# Antibody substitutions at a charged helical face of an LprI domain

A helical surface that mixes arginine and glutamate with alanine, leucine and aromatic residues poses a chemical problem: a binder must cover the nonpolar patches while compensating the charges it shields from water. Such a site was studied on the lysozyme inhibitor LprI N-terminal domain-containing protein from Streptomyces, with an antibody Fv as binder. All structures and binding effects came from computation, not experiment.

Target sequence: MTEQEPVLAGMGTASWSAEDGVAYEVALEGINHVVGAYSGLIAQARKAGDSARVDELLAEQSAWSAKRGSLGPEDRAGVDALTAESAQALERLRSTP

Starting design: VH: QVQLQESGAEVMKPGASVKISCKATGYTSTVNIFEWVKQRPGHGLEWIGEINMNSGKIYYNEKFKGKATFTADTSSNTAYMQLSSLTSEDSAVYYCARETLINIYWGQGTTLTVSS VL: DIELTQSPATLSVTPGDSVSLSCRASQSISAVLHWYQQKSHESPRLLIKYAVLSASGIPSRFSGSGSGTDFTLSINSVETEDFGMYFCQQRKSKPYTFGGGTKLEIK

The two are predicted to dock like this:
């Protein structure tokens, strides 16, 4: 855990700490995992011929994918919230048979 | 959108049992967890527990073990909570709530009055 | 069980005032805190999820902040439809406990 690296004041144009940058990357990975879980569910719904279900899952997946665009390392509270939200979402989606 | 419809108000005698239903309509999410909450004046909101409609897994708040029993009919997307051995302390409004990935939806509440 | 303490118990305000409601957890819950509004004779409605994320359809005058043990719900320029009860709920660990509530009432 290197989250205690010094705040990089004066380092280029960065406006966030190294720890904030790591937290940001963790949140992005969380979102990516949720998007991936949706891909599995979409494949199952297509196999079952459930087109209404496919449409719903695609819309939900797209909304999750778009969360990456709302996120920046300078908003640590938002980053931490999305990490928590994506972790719970992934746990819920993986418990779906 | 998702709507939750609970069964109607009940007036019961002490010692009886009652079963409250909660039917979800609208199809919105793969996650399908029903939760139950008790509200009495002066006691706020108390989380009773949950049933995961996908896995069948149930969790009871320890405070309500022996009092509340959850069942479900997954084909009709309906959850049930039975309250046994009713006393005046069971008089309350009982809400069902349904967790999805984007929101938590609440039923309209079921008022239970336990009186002799 | 994780206890949530809300303060104040009652806030009396005039429409147009800005207010802050507090929720304190007995141990860290990270950001896993939701805020609900309950108007008289109505069911709770989700306002804020994960401390800071607005639920769908919630007016922008509602915002949340905090992490760990100290959380705040802010309402900028209270409107007449905002009067009612406000509850926090932690969902970090079961049982998913609620705070005792803050009543927002007209002065």

Residues were numbered sequentially along each chain. Initially, heavy-chain loops gathered around target R92 and L93, while the light chain lay along target A77 to Q88. Each mutant was made from, and compared with, the best design so far.

## Heavy I33R and L101I

Together, heavy I33R and L101I were predicted to destabilize the complex severely. Heavy I33 had rested against target R92, and heavy L101 against target Y38, A89, R92 and L93. The mutant could not be placed reliably. Repulsion between arginines was a plausible cause, though neither substitution was tested alone.

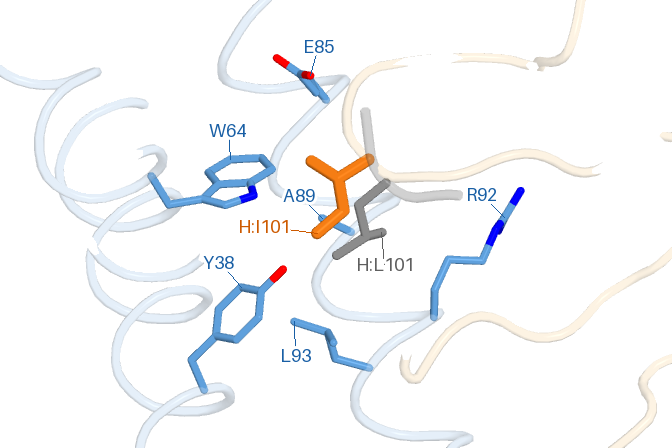
Heavy L101I overlaid on the earlier pose near target Y38, A89 and L93, with the old side chain gray, the new one orange and target residues blue. Dashes in these pictures mark polar contacts in a single prediction; the description keeps to bonds found in a majority of the models.

## Heavy N54L and L101Y

Heavy N54L with L101Y was expected to reduce affinity sharply. Heavy N54 had contacted target T96, but the mutant's arrangement was uncertain. Tyrosine may have crowded the space that heavy L101 occupied, or the loss of the polar asparagine may have mattered.

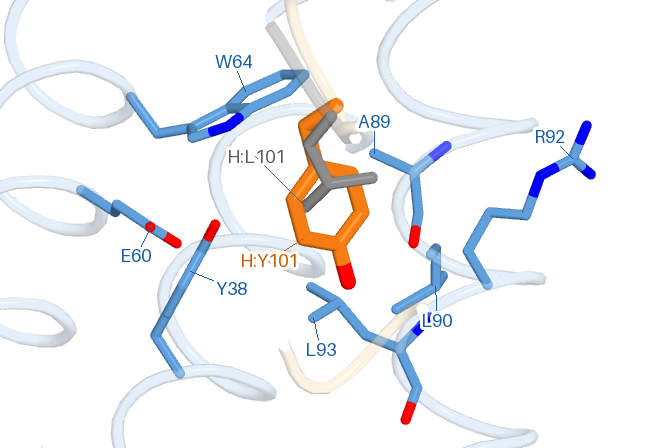
Heavy L101Y overlaid on the earlier pose near target Y38, W64 and L93.

## Heavy S55G and L101M

Heavy S55G with L101M was predicted to strengthen binding, and both were carried forward. Glycine gave up a marginal contact with target S95. Methionine kept target A89 and L93, left Y38 and R92, and reached W64. Its flexible, unbranched chain may have suited this nonpolar patch, although the glycine could also have contributed.

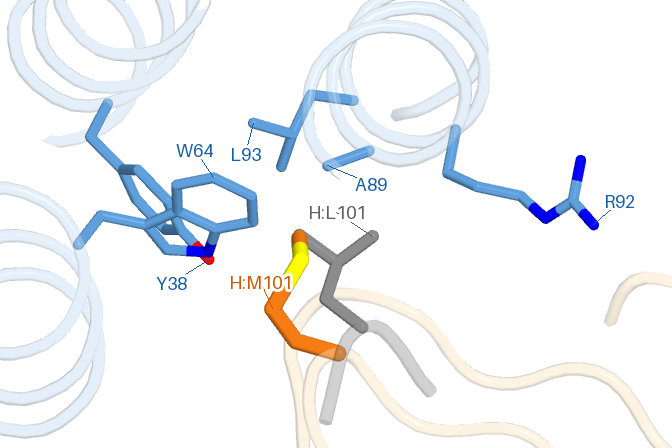
Heavy L101M with target W64, A89 and L93.

## Light K49Y and Y50S

A large loss of affinity was expected from light K49Y with Y50S. Light K49 had formed a salt bridge with target E85, while light Y50 had covered target A81 to Q88. No dependable structure emerged, perhaps because a charge pair and a broad contact were removed together.

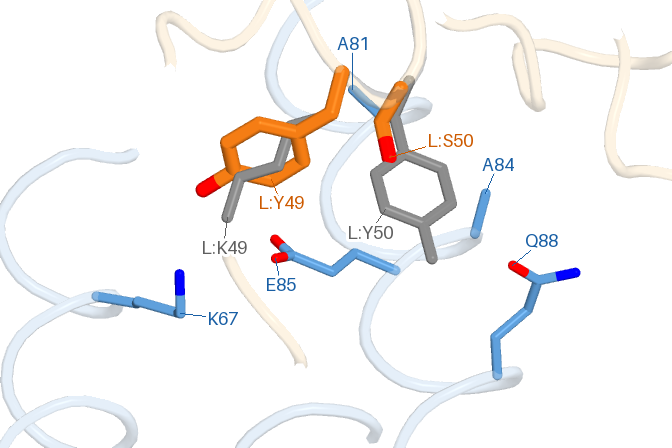
Light K49Y and Y50S overlaid on the earlier pose near target A81, E85 and Q88.

## Light V32A

Light V32A was predicted to stabilize the complex and was retained. Valine had only grazed target A84 and Q88, and alanine made no persistent contact. Elsewhere, heavy E50 gained a salt bridge with target R92 and light A31 met target D80, although light K94 approached the like-charged R92 and light Y50 lost its packing against target Q88. The smaller residue may have let the chains settle differently.

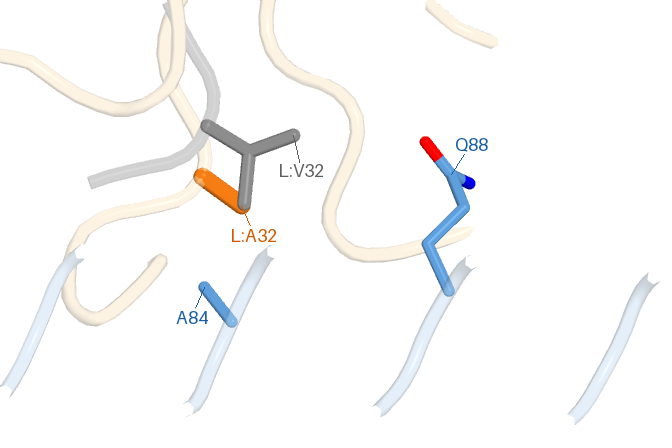
Light V32A beside target A84 and Q88.

## Heavy V31I

Heavy V31I was expected to enhance affinity and joined the best design so far. Isoleucine preserved valine's contacts with target R92 and L93 and added A89. The extra carbon probably filled nonpolar space beside the helix.

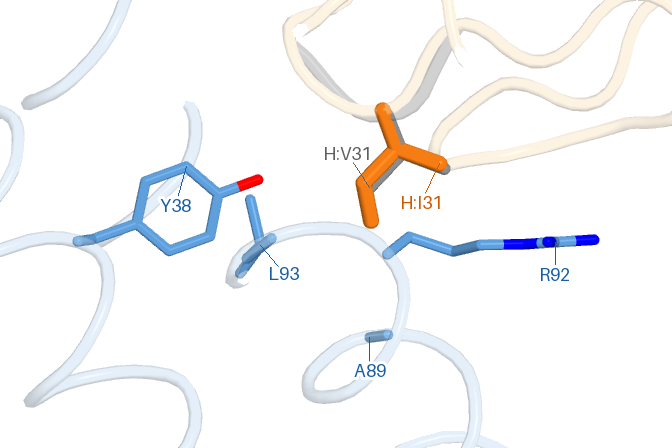
Heavy V31I with target A89, R92 and L93.

## Heavy I33H

Heavy I33H was predicted to weaken binding. Histidine still lay against target R92 and added a hydrogen bond to it, but heavy N52 lost its bond to that residue's backbone. The new polar contact apparently did not replace what isoleucine's fit had provided.

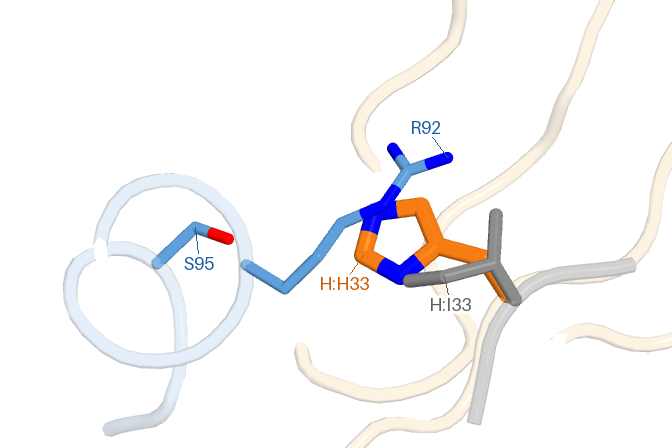
Heavy I33H with target R92 and S95.

## Heavy S29N and I33W

The pairing of heavy S29N and I33W was predicted to destabilize the complex greatly. Heavy S29 had only brushed target E60, whereas heavy I33 had directly adjoined target R92. Tryptophan's bulk was therefore the likelier cause, but the model was too uncertain to show this.

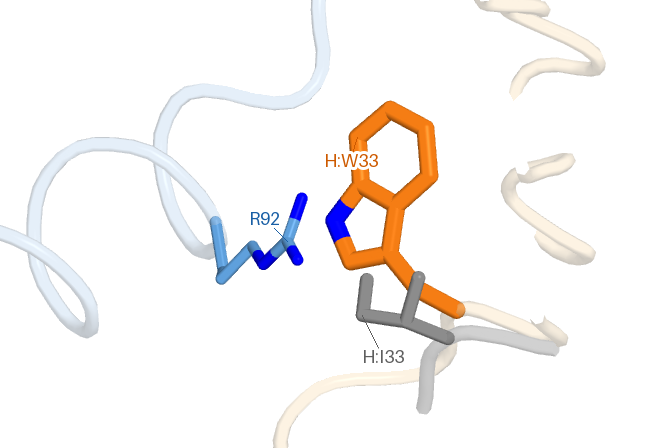
Heavy I33W overlaid on the earlier pose beside target R92.

## Heavy M101I and light K94F

Lower affinity was expected for heavy M101I with light K94F. Methionine by then lay against target E60 and W64, and isoleucine kept only E60. Phenylalanine removed a like charge near target R92 but also a salt bridge with target E91. Heavy T30 lost packing against target R53, and heavy N52 its backbone bond to R92. Either substitution could have been responsible.

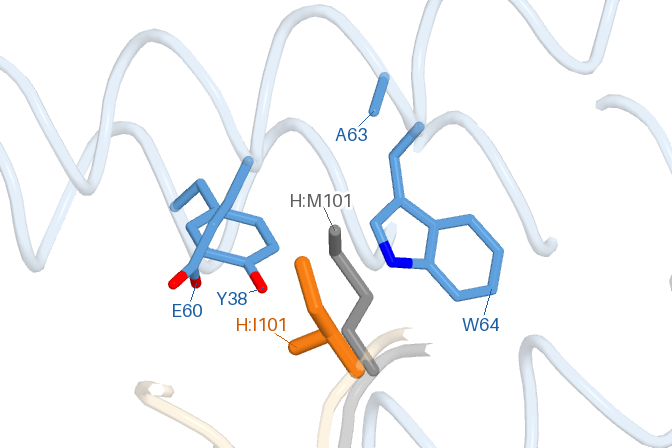
Heavy M101I with target E60 and W64.

## Heavy I33T and light Y96R

Heavy I33T with light Y96R was predicted to weaken binding markedly. Threonine added a hydrogen bond to target R92, but light R96 exchanged tyrosine's hydrogen bond to target Q88 for a position near R92, where repulsion was likely. Heavy T30 also lost target R53, and heavy I31 lost target L93.

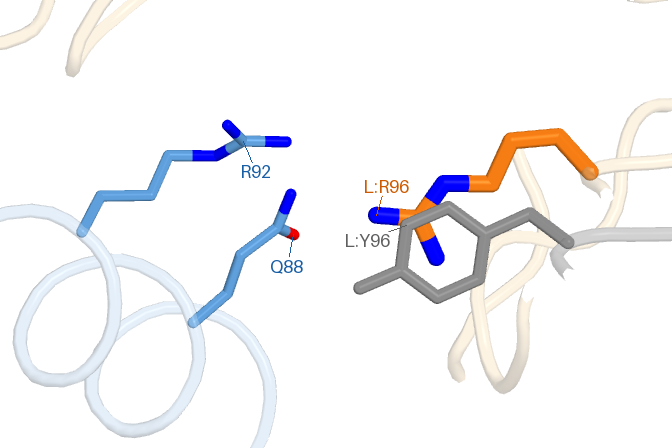
Light Y96R with target Q88 and R92.

## Heavy T30Y and N52Y

Heavy T30Y with N52Y left predicted affinity essentially unchanged. Heavy Y30 traded side-chain hydrogen bonds to target R53 and E60 for contact with target L41 and L93. Heavy Y52 bonded to target R92 and touched S95. Heavy N54 and K57 gained contacts, but light K49 lost its salt bridge with target E85. Gains and losses apparently cancelled, and neither substitution was kept.

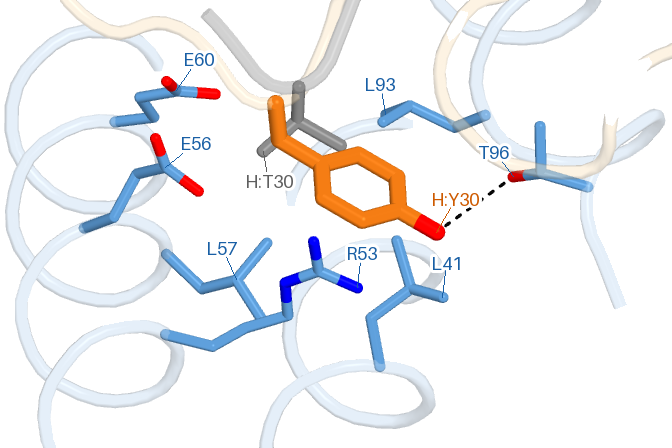
Heavy T30Y with target L41, R53, L57, E60 and L93.

## Heavy E99K

On its own, heavy E99K was expected to reduce affinity drastically. Glutamate had formed a salt bridge with target R92, and the mutant had no well-defined binding mode. Reversing the charge presumably turned attraction into repulsion.

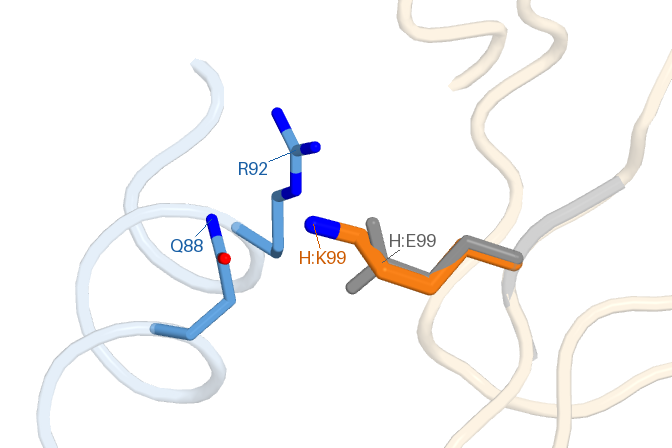
Heavy E99K overlaid on the earlier pose near target Q88 and R92.

## Heavy T30Y

Heavy T30Y alone was predicted neither to strengthen nor to weaken binding appreciably, and was set aside. Tyrosine again replaced side-chain bonds to target R53 and E60 with wider packing, this time also bonding to target T96. Heavy N52 switched from target R92 to S95. Polar bonding and aromatic coverage seemed roughly interchangeable here.

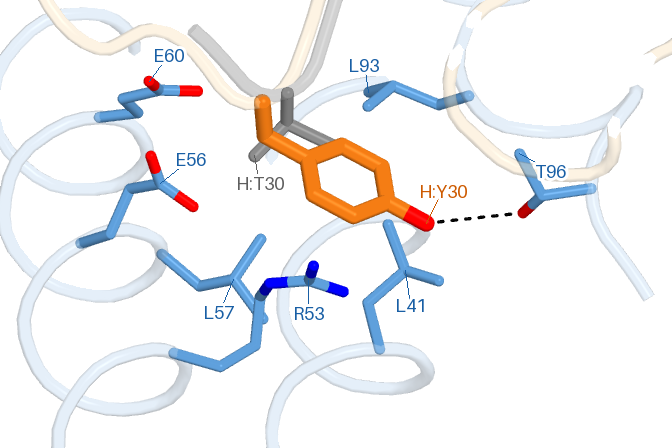
Heavy T30Y with target L41, R53, L57, L93 and T96.

## Heavy I33D

Substantial destabilization was predicted for heavy I33D, which yielded no trustworthy complex. Aspartate might have seemed a natural partner for target R92, but heavy E35, E50 and E99 already paired with it. Another acid may have crowded them while removing isoleucine's nonpolar cover.

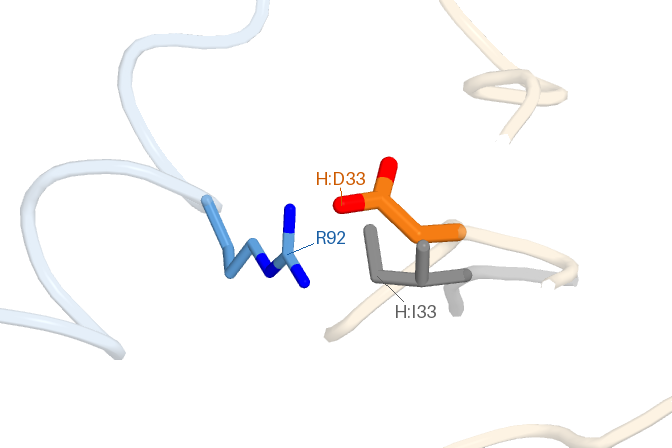
Heavy I33D overlaid on the earlier pose beside target R92.

## Heavy N54E

Heavy N54E made little difference to expected affinity and was not adopted. Asparagine by then only skimmed target S95, whereas glutamate formed a salt bridge with target R53 and touched T96. Lost packing of heavy T30 against R53, and of light L53 against target L82, may have offset this.

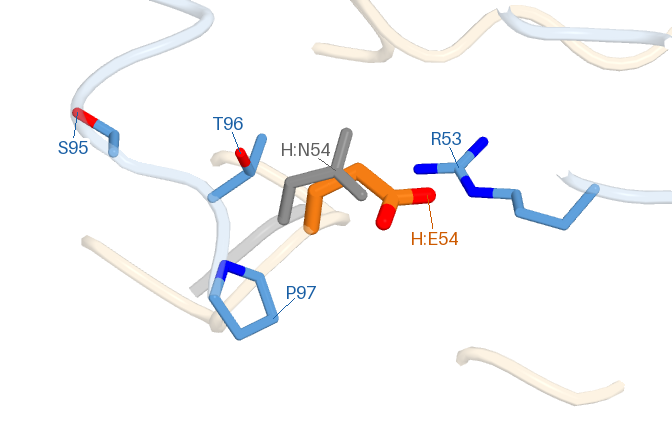
Heavy N54E with target R53, S95 and T96.

## Heavy G55N and light K49R

With heavy G55N and light K49R, predicted stability stayed about level, so neither was retained. Asparagine replaced faint contacts at target S95 and P97 with a hydrogen bond to the backbone of target R94. Arginine preserved the salt bridge with target E85, suggesting that either base could serve. Light L53 lost contact with target L82.

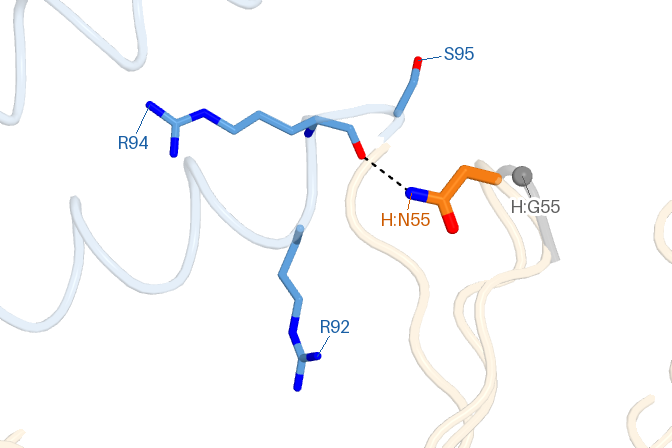
Heavy G55N with target R92, R94 and S95.

## Light Y50N

Light Y50N was expected to leave affinity much the same and was not kept. Asparagine maintained contact with target A81 and A84, lost E85, and bonded to Q88, which light Y96 released. The aromatic ring thus appeared dispensable.

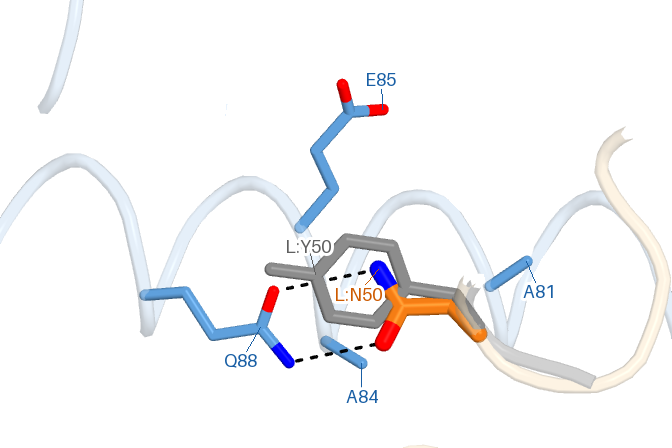
Light Y50N with target A81, A84, E85 and Q88.

## Light Y50L

Light Y50L was predicted to weaken binding. Leucine kept target A81 and E85 but lost A84, and light L53 lost target L82. Since tyrosine and asparagine both reached A84 and offered a polar group, either feature may have mattered.

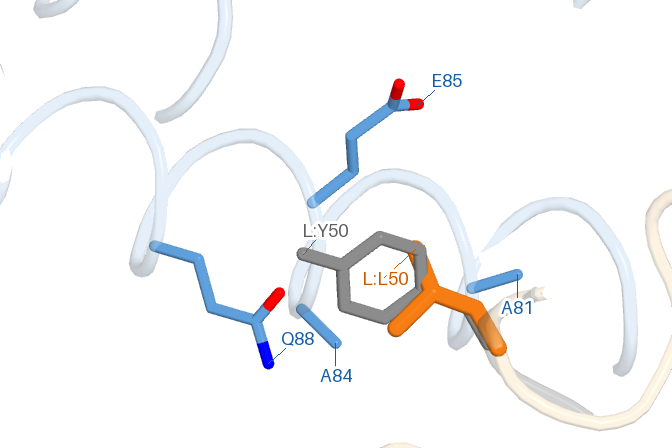
Light Y50L with target A81, A84, E85 and Q88.

## The final design and the target's preferences

The best design overall carried heavy V31I, S55G and L101M with light V32A. It was predicted to bind far more strongly than the starting design, through a confidently modelled interface.

Final design: VH: QVQLQESGAEVMKPGASVKISCKATGYTSTINIFEWVKQRPGHGLEWIGEINMNGGKIYYNEKFKGKATFTADTSSNTAYMQLSSLTSEDSAVYYCARETMINIYWGQGTTLTVSS VL: DIELTQSPATLSVTPGDSVSLSCRASQSISAALHWYQQKSHESPRLLIKYAVLSASGIPSRFSGSGSGTDFTLSINSVETEDFGMYFCQQRKSKPYTFGGGTKLEIK

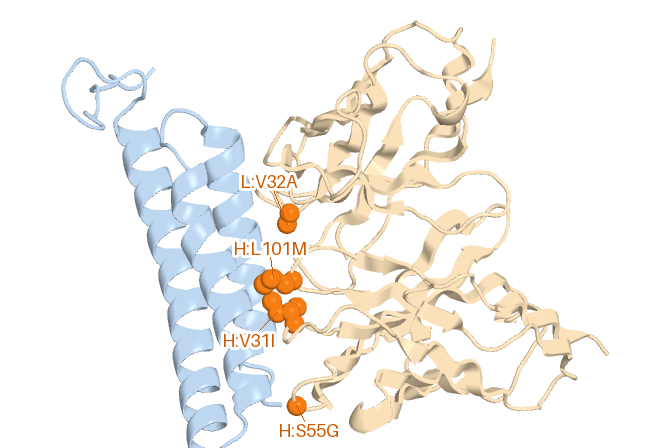
The final complex, with the target pale blue, the binder pale orange and side chains that differ from the start as orange spheres.

The predictions favored an interface centred on target R92, with acids at heavy 35, 50 and 99 and isoleucine at heavy 31 and 33. They also favored a small residue at light 32 and, on evidence from paired substitutions only, methionine at heavy 101 against target W64. Basic residues at light 49 and 94 matched target E85 and E91, and light Y96 bonded to target Q88. Light 50 accepted tyrosine or asparagine, while changes at heavy 30 and 54 could add contacts without predicted gain.

The modelling argued against introducing positive charge near target R92, placing polar, charged or bulky residues at heavy 33, and using leucine at light 50.